Researcher: The target is a VHS domain-containing protein from Gammaproteobacteria: MNYPHFIAIDPSSHEETSHPIAIAWSMSDGQIKTTLIQPEDDWEDWDYALEDLHGINQDTLYQRGETCWSVLREMENDLEESYLRSDDFEQVERLLGLIYEACGKELSLETGSYREEISDQALLKETQEQLYNTHLTCDDRVLLMLKAWAEANA

The starting design is a 71-residue minibinder: GFEEFVRRMSAEEHSSVLAKVAARGQRPADYPEGERLFRLMILLNPSRALVLDAVVRDGELVVEPTVEELN

Co-folded model of the target and the binder:
Amino acid sequence: MNYPHFIAIDPSSHEETSHPIAIAWSMSDGQIKTTLIQPEDDWEDWDYALEDLHGINQDTLYQRGETCWSVLREMENDLEESYLRSDDFEQVERLLGLIYEACGKELSLETGSYREEISDQALLKETQEQLYNTHLTCDDRVLLMLKAWAEANA
Amino acid sequence: GFEEFVRRMSAEEHSSVLAKVAARGQRPADYPEGERLFRLMILLNPSRALVLDAVVRDGELVVEPTVEELN
């Protein structure tokens, strides 16, 4: 099975000033990797109400997070193409841009909607409802999109 | 069967998961018991995923596999 690459990123807040705190991406063999992201020094945005929902405080990002460089290197080694599908591709594009900028690089990945990969309209509706109506972390959102694609192409 | 397949997949990715944590320079002894340092998920079919968590046990990093039902 040759799966499309899916991606999701969790932000520090729902504001345009947010930075990435966690990322997940899927590989062509159906594996999904996820990690916390160590904030850059000038990444100061934080929503404490959102923290209450996901349970990750800022100190955890510094203790367990991977550097942007480590994330980018691993992700680029895992990707067989430069096109990623997401549940919020505009936000993902912005947040990836911050990761690339932290590494001194220009964003070289393109993002688009996960909906483009799935033609089954009933499955799309179900998947969209689950993505919208639940407080899923980025790894679970990638898993849900990958599962939906696998069902549509079974 | 399925349990044998899960064991084989877990064994194949075990060293990859451990190597990832080691590459970050994280020493298991520096973290509290039960801390998860890394997670790998593998979609086995639309109904099941294998989850491999690298977790601190007795000061060492251990890969703990679980199978999650998806619905």

How does it sit?

Modeller: Its first strand pairs with a target strand, binder M41 and L43 making backbone hydrogen bonds to target I32 and G30. Binder P46, A49 and L70 rest against the target helix bearing L143, K147 and A150, while binder K20, R24 and E35 form salt bridges with target E74, E66 and R64. All structures and binding changes here are computed, not measured.

Researcher: Binder E35 pairs with target R64, and M41 lies against target I32 and D139. How does E35D with M41N change affinity?

Modeller: The prediction is that it falls. D35 keeps the salt bridge and N41 the strand pairing, but both lose packing, and binder R39 lets go of target T34 and D139. Shorter side chains may cover too little surface, though neither mutation is isolated.

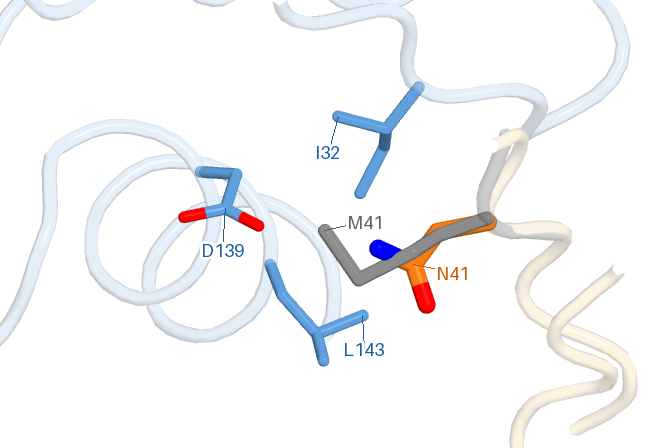
M41N beside target I32, D139 and L143, with the old side chain gray, the new one orange and target residues blue. These views use one predicted model apiece and draw its polar contacts as dashes; the text follows the consensus of the predictions, so the two can differ.

Researcher: Binder L40 rests on target Q31. Does the L40F variant lose or gain affinity?

Modeller: It is predicted to lose affinity. F40 still touches target Q31, but binder E13 loses its hydrogen bond there, so the ring may crowd this polar spot.

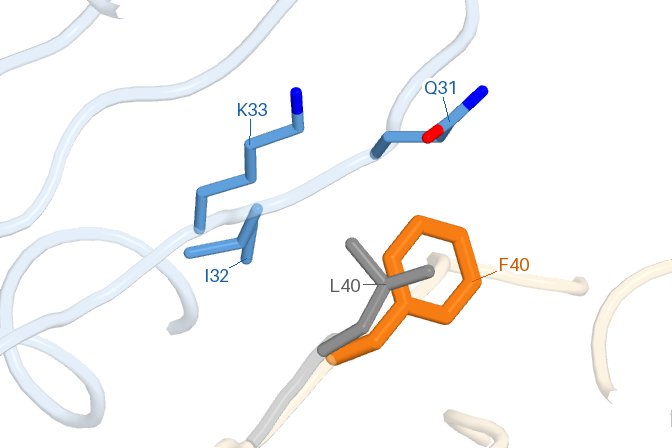
L40F beside target Q31, I32 and K33.

Researcher: Binder L43 nestles among target Y3, L146 and K147. Does L43H weaken or strengthen the grip?

Modeller: It greatly weakens the modelled grip, leaving no reliable placement for the binder. A polar ring probably suits this largely hydrophobic patch poorly.

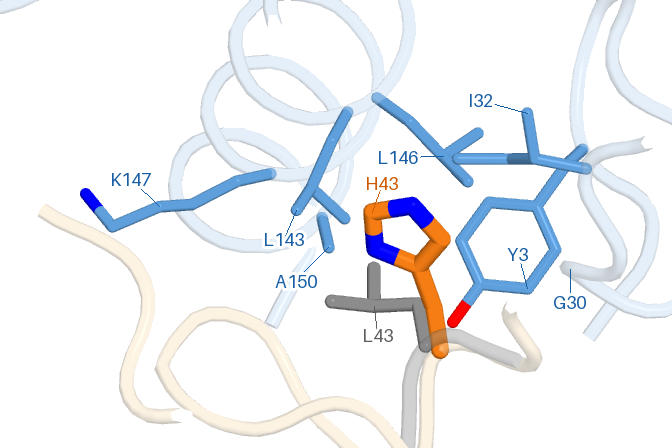
L43H laid onto the earlier design's pose, near target Y3, L146 and K147.

Researcher: Binder P46, in a loop, touches target A150 and E151. What does P46R do to affinity?

Modeller: Predicted affinity drops sharply, and no trustworthy bound arrangement emerges. Proline's compact, rigid ring may shape the loop to fit the helix.

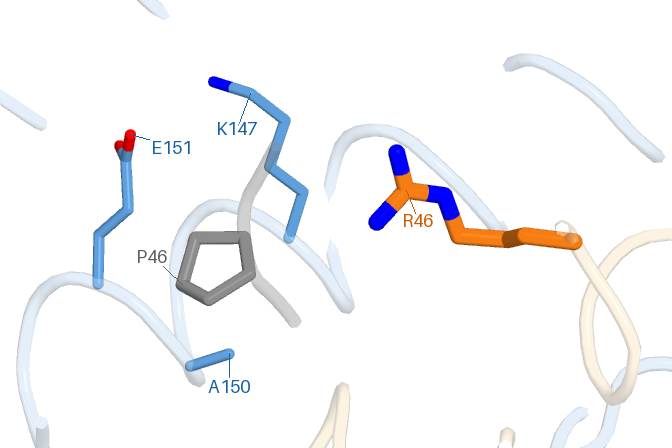
P46R near target K147, A150 and E151.

Researcher: Binder K20 pairs with target E74, and M41 covers target I32 and D139. Is K20R with M41V a gain or a loss?

Modeller: A large predicted loss. The binder's position becomes uncertain, so contacts cannot explain it or divide the blame.

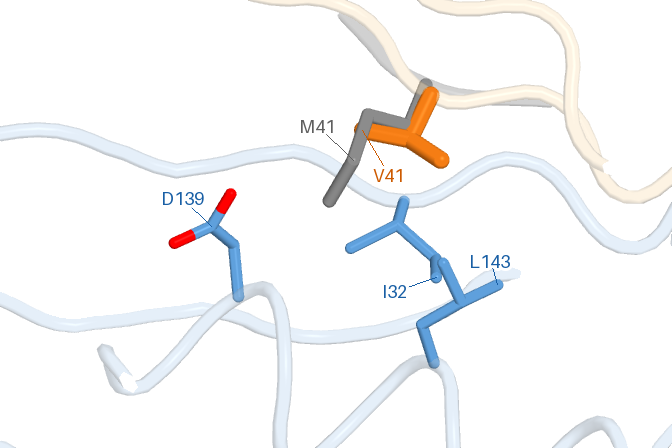
M41V near target I32, D139 and L143.

Researcher: Binder E13, in the first helix, hydrogen-bonds to target Q31. Does E13P tighten or loosen the hold?

Modeller: It is expected to loosen it. P13 makes no lasting target contact, and proline probably disturbs the helix, which may matter more than the missing bond.

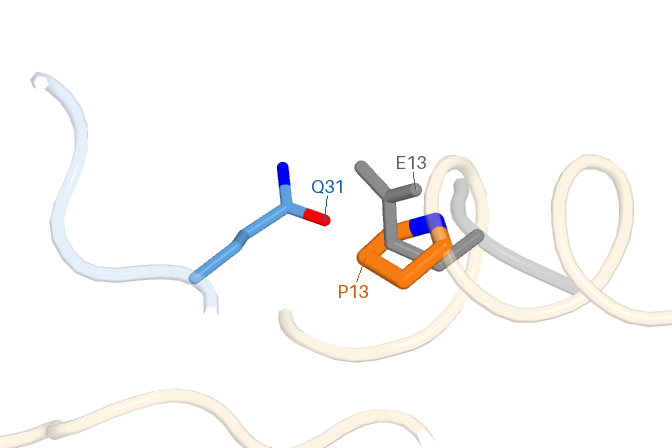
E13P near target Q31.

Researcher: Binder E68, in the third strand, has no stable target contact. How does affinity respond to E68K together with E13V, which replaces that same partner of target Q31?

Modeller: Predicted affinity rises greatly, and this variant replaces the start as the incumbent. V13 has no steady partner, but K68 forms a salt bridge with target D140 and leans on target L143, which binder M41 now also reaches. Binder R24 loses its packing against target E66. Reversing a negative charge near an aspartate plausibly helps, although the two mutations are not separated.

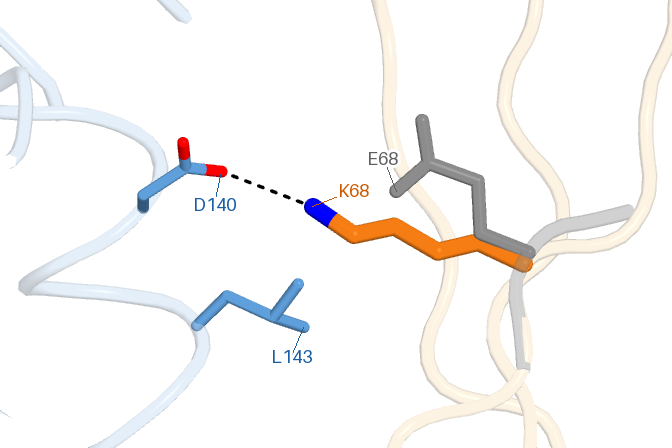
E68K beside target D140 and L143.

Researcher: Binder N45, in the first strand, makes no persistent contact. Does N45S lose or gain affinity against the new incumbent?

Modeller: Neither, by prediction, so N45 stays. Serine likewise leaves the target alone.

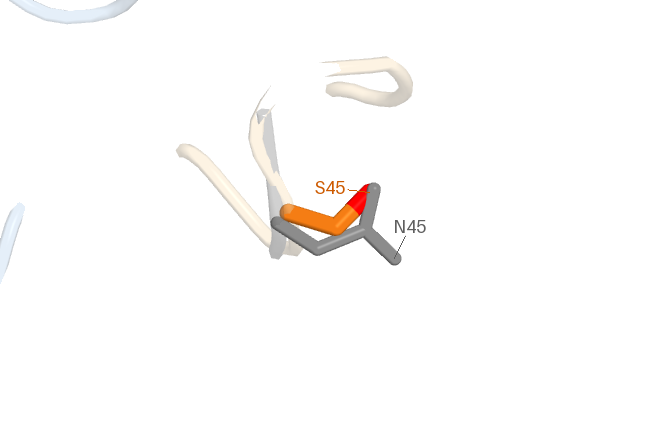
N45S, with no target residue close enough to draw.

Researcher: Binder M9, in the first helix, only grazes target Q31. Does M9H weaken or strengthen the grip?

Modeller: The computed grip is essentially unchanged, and M9 stays. Histidine brushes the same residue, probably too lightly to matter.

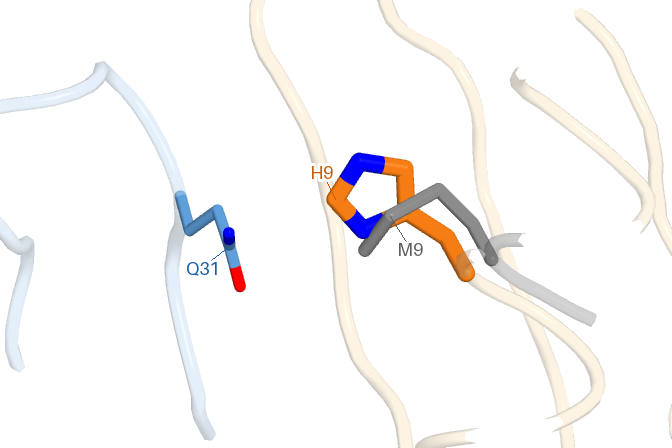
M9H near target Q31.

Researcher: Binder L70 lies in a loop against target L143 and K147. How does L70W change affinity?

Modeller: It lowers predicted affinity. Tryptophan touches the same pair, so the contacts offer no explanation; its bulk may simply fit less well.

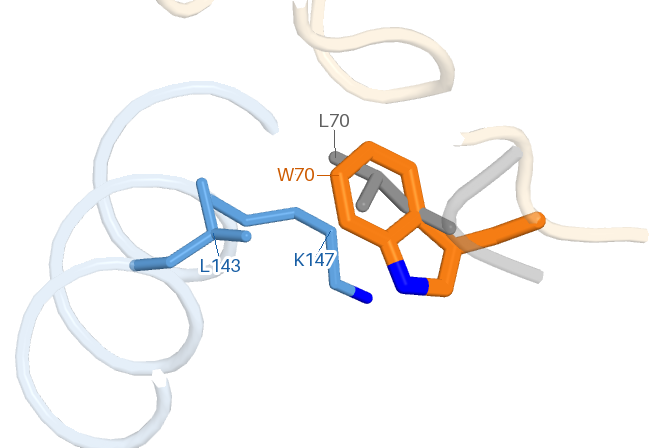
L70W beside target L143 and K147.

Researcher: In the incumbent, binder L43 sits against target Y3 and L146. Is L43R a loss or a gain?

Modeller: A large predicted loss, with no dependable docking. As with histidine, the likely problem is a polar group in a hydrophobic site.

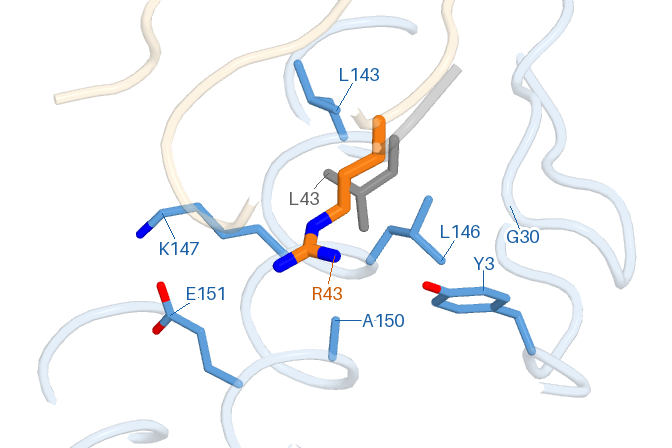
L43R near target Y3, L146 and K147.

Researcher: Binder R36, in a loop, has a backbone hydrogen bond with target R64. Does R36Q loosen or tighten the hold?

Modeller: The modelled hold is about the same, so R36 remains. Q36 keeps that bond, which presumably needs no particular side chain. Binder R39 loses its salt bridge with target D139 at little apparent cost.

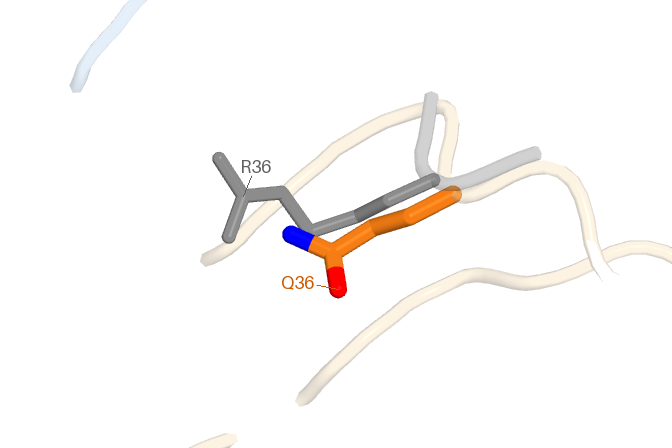
R36Q, with no target residue near enough to show.

Researcher: Binder H14, in the first helix, has no regular partner on the target. What does H14R do to affinity?

Modeller: It is expected to leave it about unchanged, and H14 stays. Arginine finds no partner either.

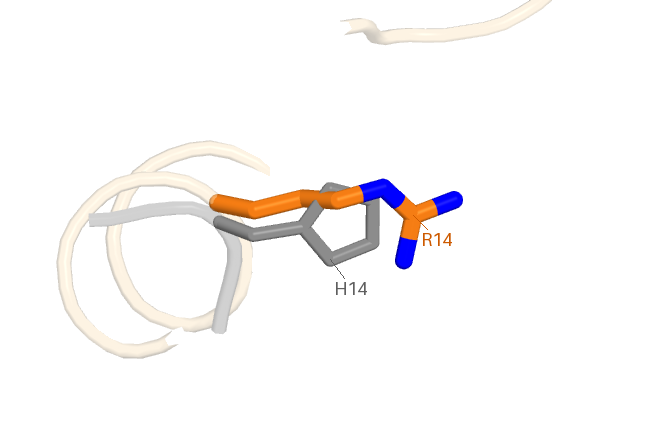
H14R, with no target residue within drawing range.

Researcher: Binder M41 now spans target I32, D139 and L143. Does M41V alone gain or lose affinity?

Modeller: It loses predicted affinity. V41 preserves the strand pairing and touches target I32 and L143, but misses D139. Valine seems too short to fill the site.

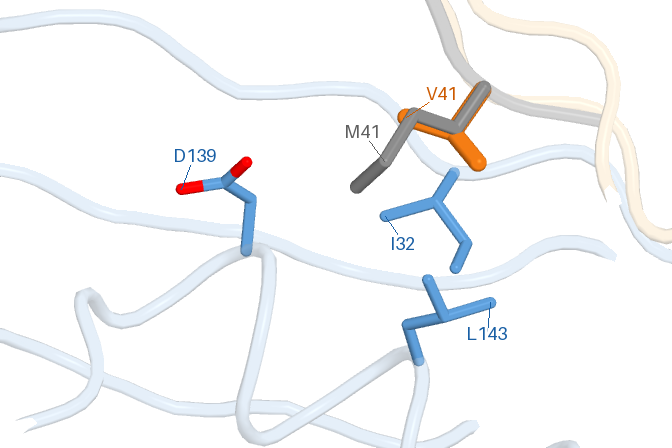
M41V beside target I32, D139 and L143.

Researcher: Does M41A at that same site, combined with E35V at the salt bridge to target R64, strengthen or weaken the grip?

Modeller: It weakens the predicted grip. V35 touches target R64 without a charge pair, and A41 retains only target I32. Binder R39 gains a backbone bond with target T34, while R36 loses its bond with target R64. Reduced packing at 41 would fit the valine result, but either mutation could contribute.

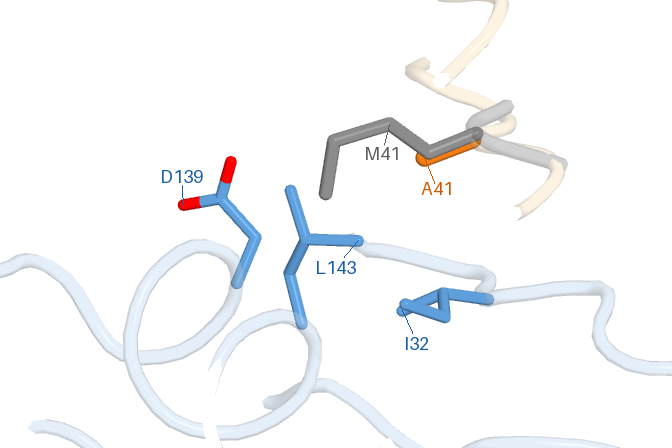
M41A near target I32, D139 and L143.

Researcher: Binder L40 still rests on target Q31. How does L40R change affinity?

Modeller: It raises predicted affinity and joins the incumbent. R40 hydrogen-bonds to target Q31 and lies along target K33. Those contacts apparently outweigh both the neighbouring positive charges and the loss of binder R39's salt bridge with target D139.

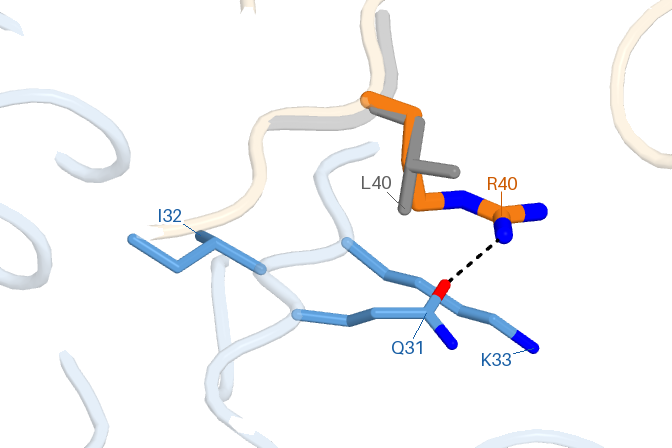
L40R beside target Q31, I32 and K33.

Researcher: Binder L37 skims target R64, and P46 meets target A150 and E151. Does L37E with P46K lose or gain?

Modeller: It is predicted to lose affinity. E37 forms a salt bridge with target R64, and binder R39 regains target D139. However, K46 keeps only target E151, and binder R36 loses its backbone bond. Given P46R, removing proline is the likelier cause, though it is not isolated here.

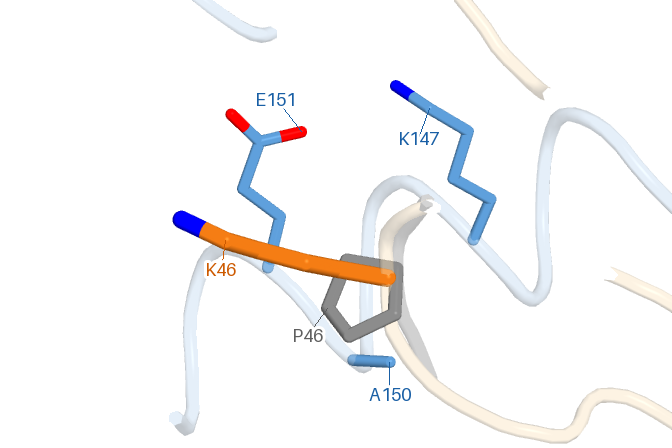
P46K near target K147, A150 and E151.

Researcher: Binder F38, in the first strand, makes only glancing contact with target T34, T35 and E66. Does F38N weaken or strengthen the grip?

Modeller: It strengthens the modelled grip and is carried forward. N38 hydrogen-bonds to the backbone of target T34, and binder L37 gains a backbone hydrogen bond with target R64. A small amide probably serves this polar edge better than a loosely placed ring.

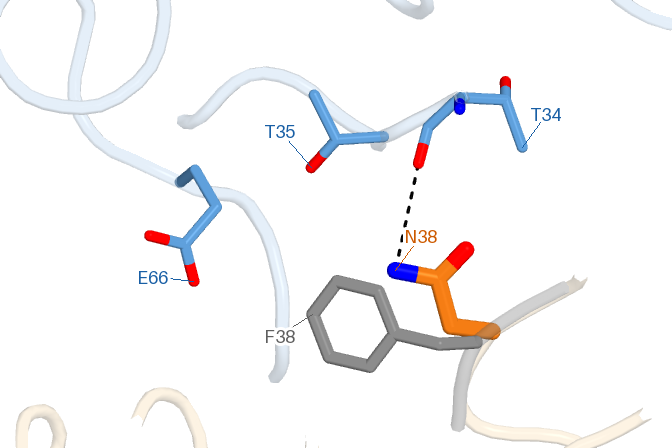
F38N beside target T34, T35 and E66.

Researcher: Binder Y31, in a loop, hydrogen-bonds to the backbone of target Q63 and leans on target R64, while M41 covers target I32, D139 and L143. How does Y31F with M41F change affinity?

Modeller: Computed affinity is about level, so the incumbent stands. F31 keeps the packing without the hydrogen bond, and F41 keeps all of methionine's partners. Binder L37's bond to target R64 and K68's salt bridge with target D140 both disappear. Phenylalanine may fill site 41 adequately, but the pair could hide opposing effects.

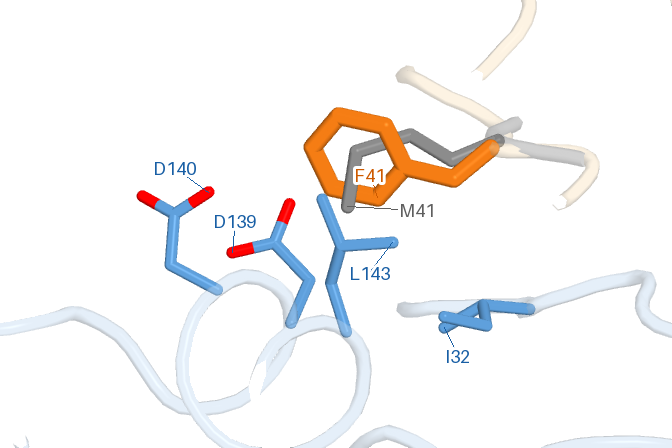
M41F near target I32, D139, D140 and L143.

Researcher: Which design is best overall?

Modeller: The one carrying E13V, F38N, L40R and E68K: GFEEFVRRMSAEVHSSVLAKVAARGQRPADYPEGERLNRRMILLNPSRALVLDAVVRDGELVVEPTVKELN

Its interface is confidently modelled, and it is predicted to bind far better than the start.

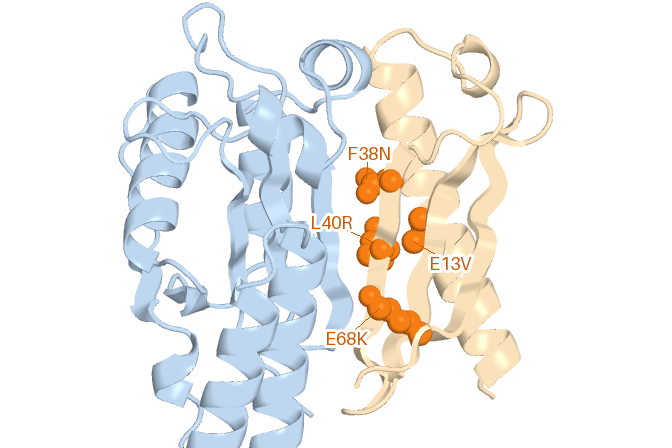
The whole final complex, with the target pale blue, the binder pale orange and side chains that differ from the start as orange spheres.

Researcher: What does this target want from a binder?

Modeller: The predictions favor a strand paired with target G30 and I32, anchored by leucine at binder 43 and a long hydrophobic side chain at 41 that reaches target I32, D139 and L143. Against the target helix, they prefer proline at binder 46 and leucine over tryptophan at 70.

At the polar margins they favor hydrogen bonds, from binder N38 to the backbone of target T34 and from binder R40 to target Q31. Lysine at binder 68, facing target D140, is favored in company with valine at 13. The best design also keeps binder K20, R24 and E35 paired with target E74, E66 and R64, though no variant isolates their worth.

Binder positions 9, 14, 36 and 45 tolerate the substitutions tried. The predictions argue against polar or charged residues at 43, short side chains at 41, long basic ones at 46, phenylalanine at 40 and proline within the helix at 13.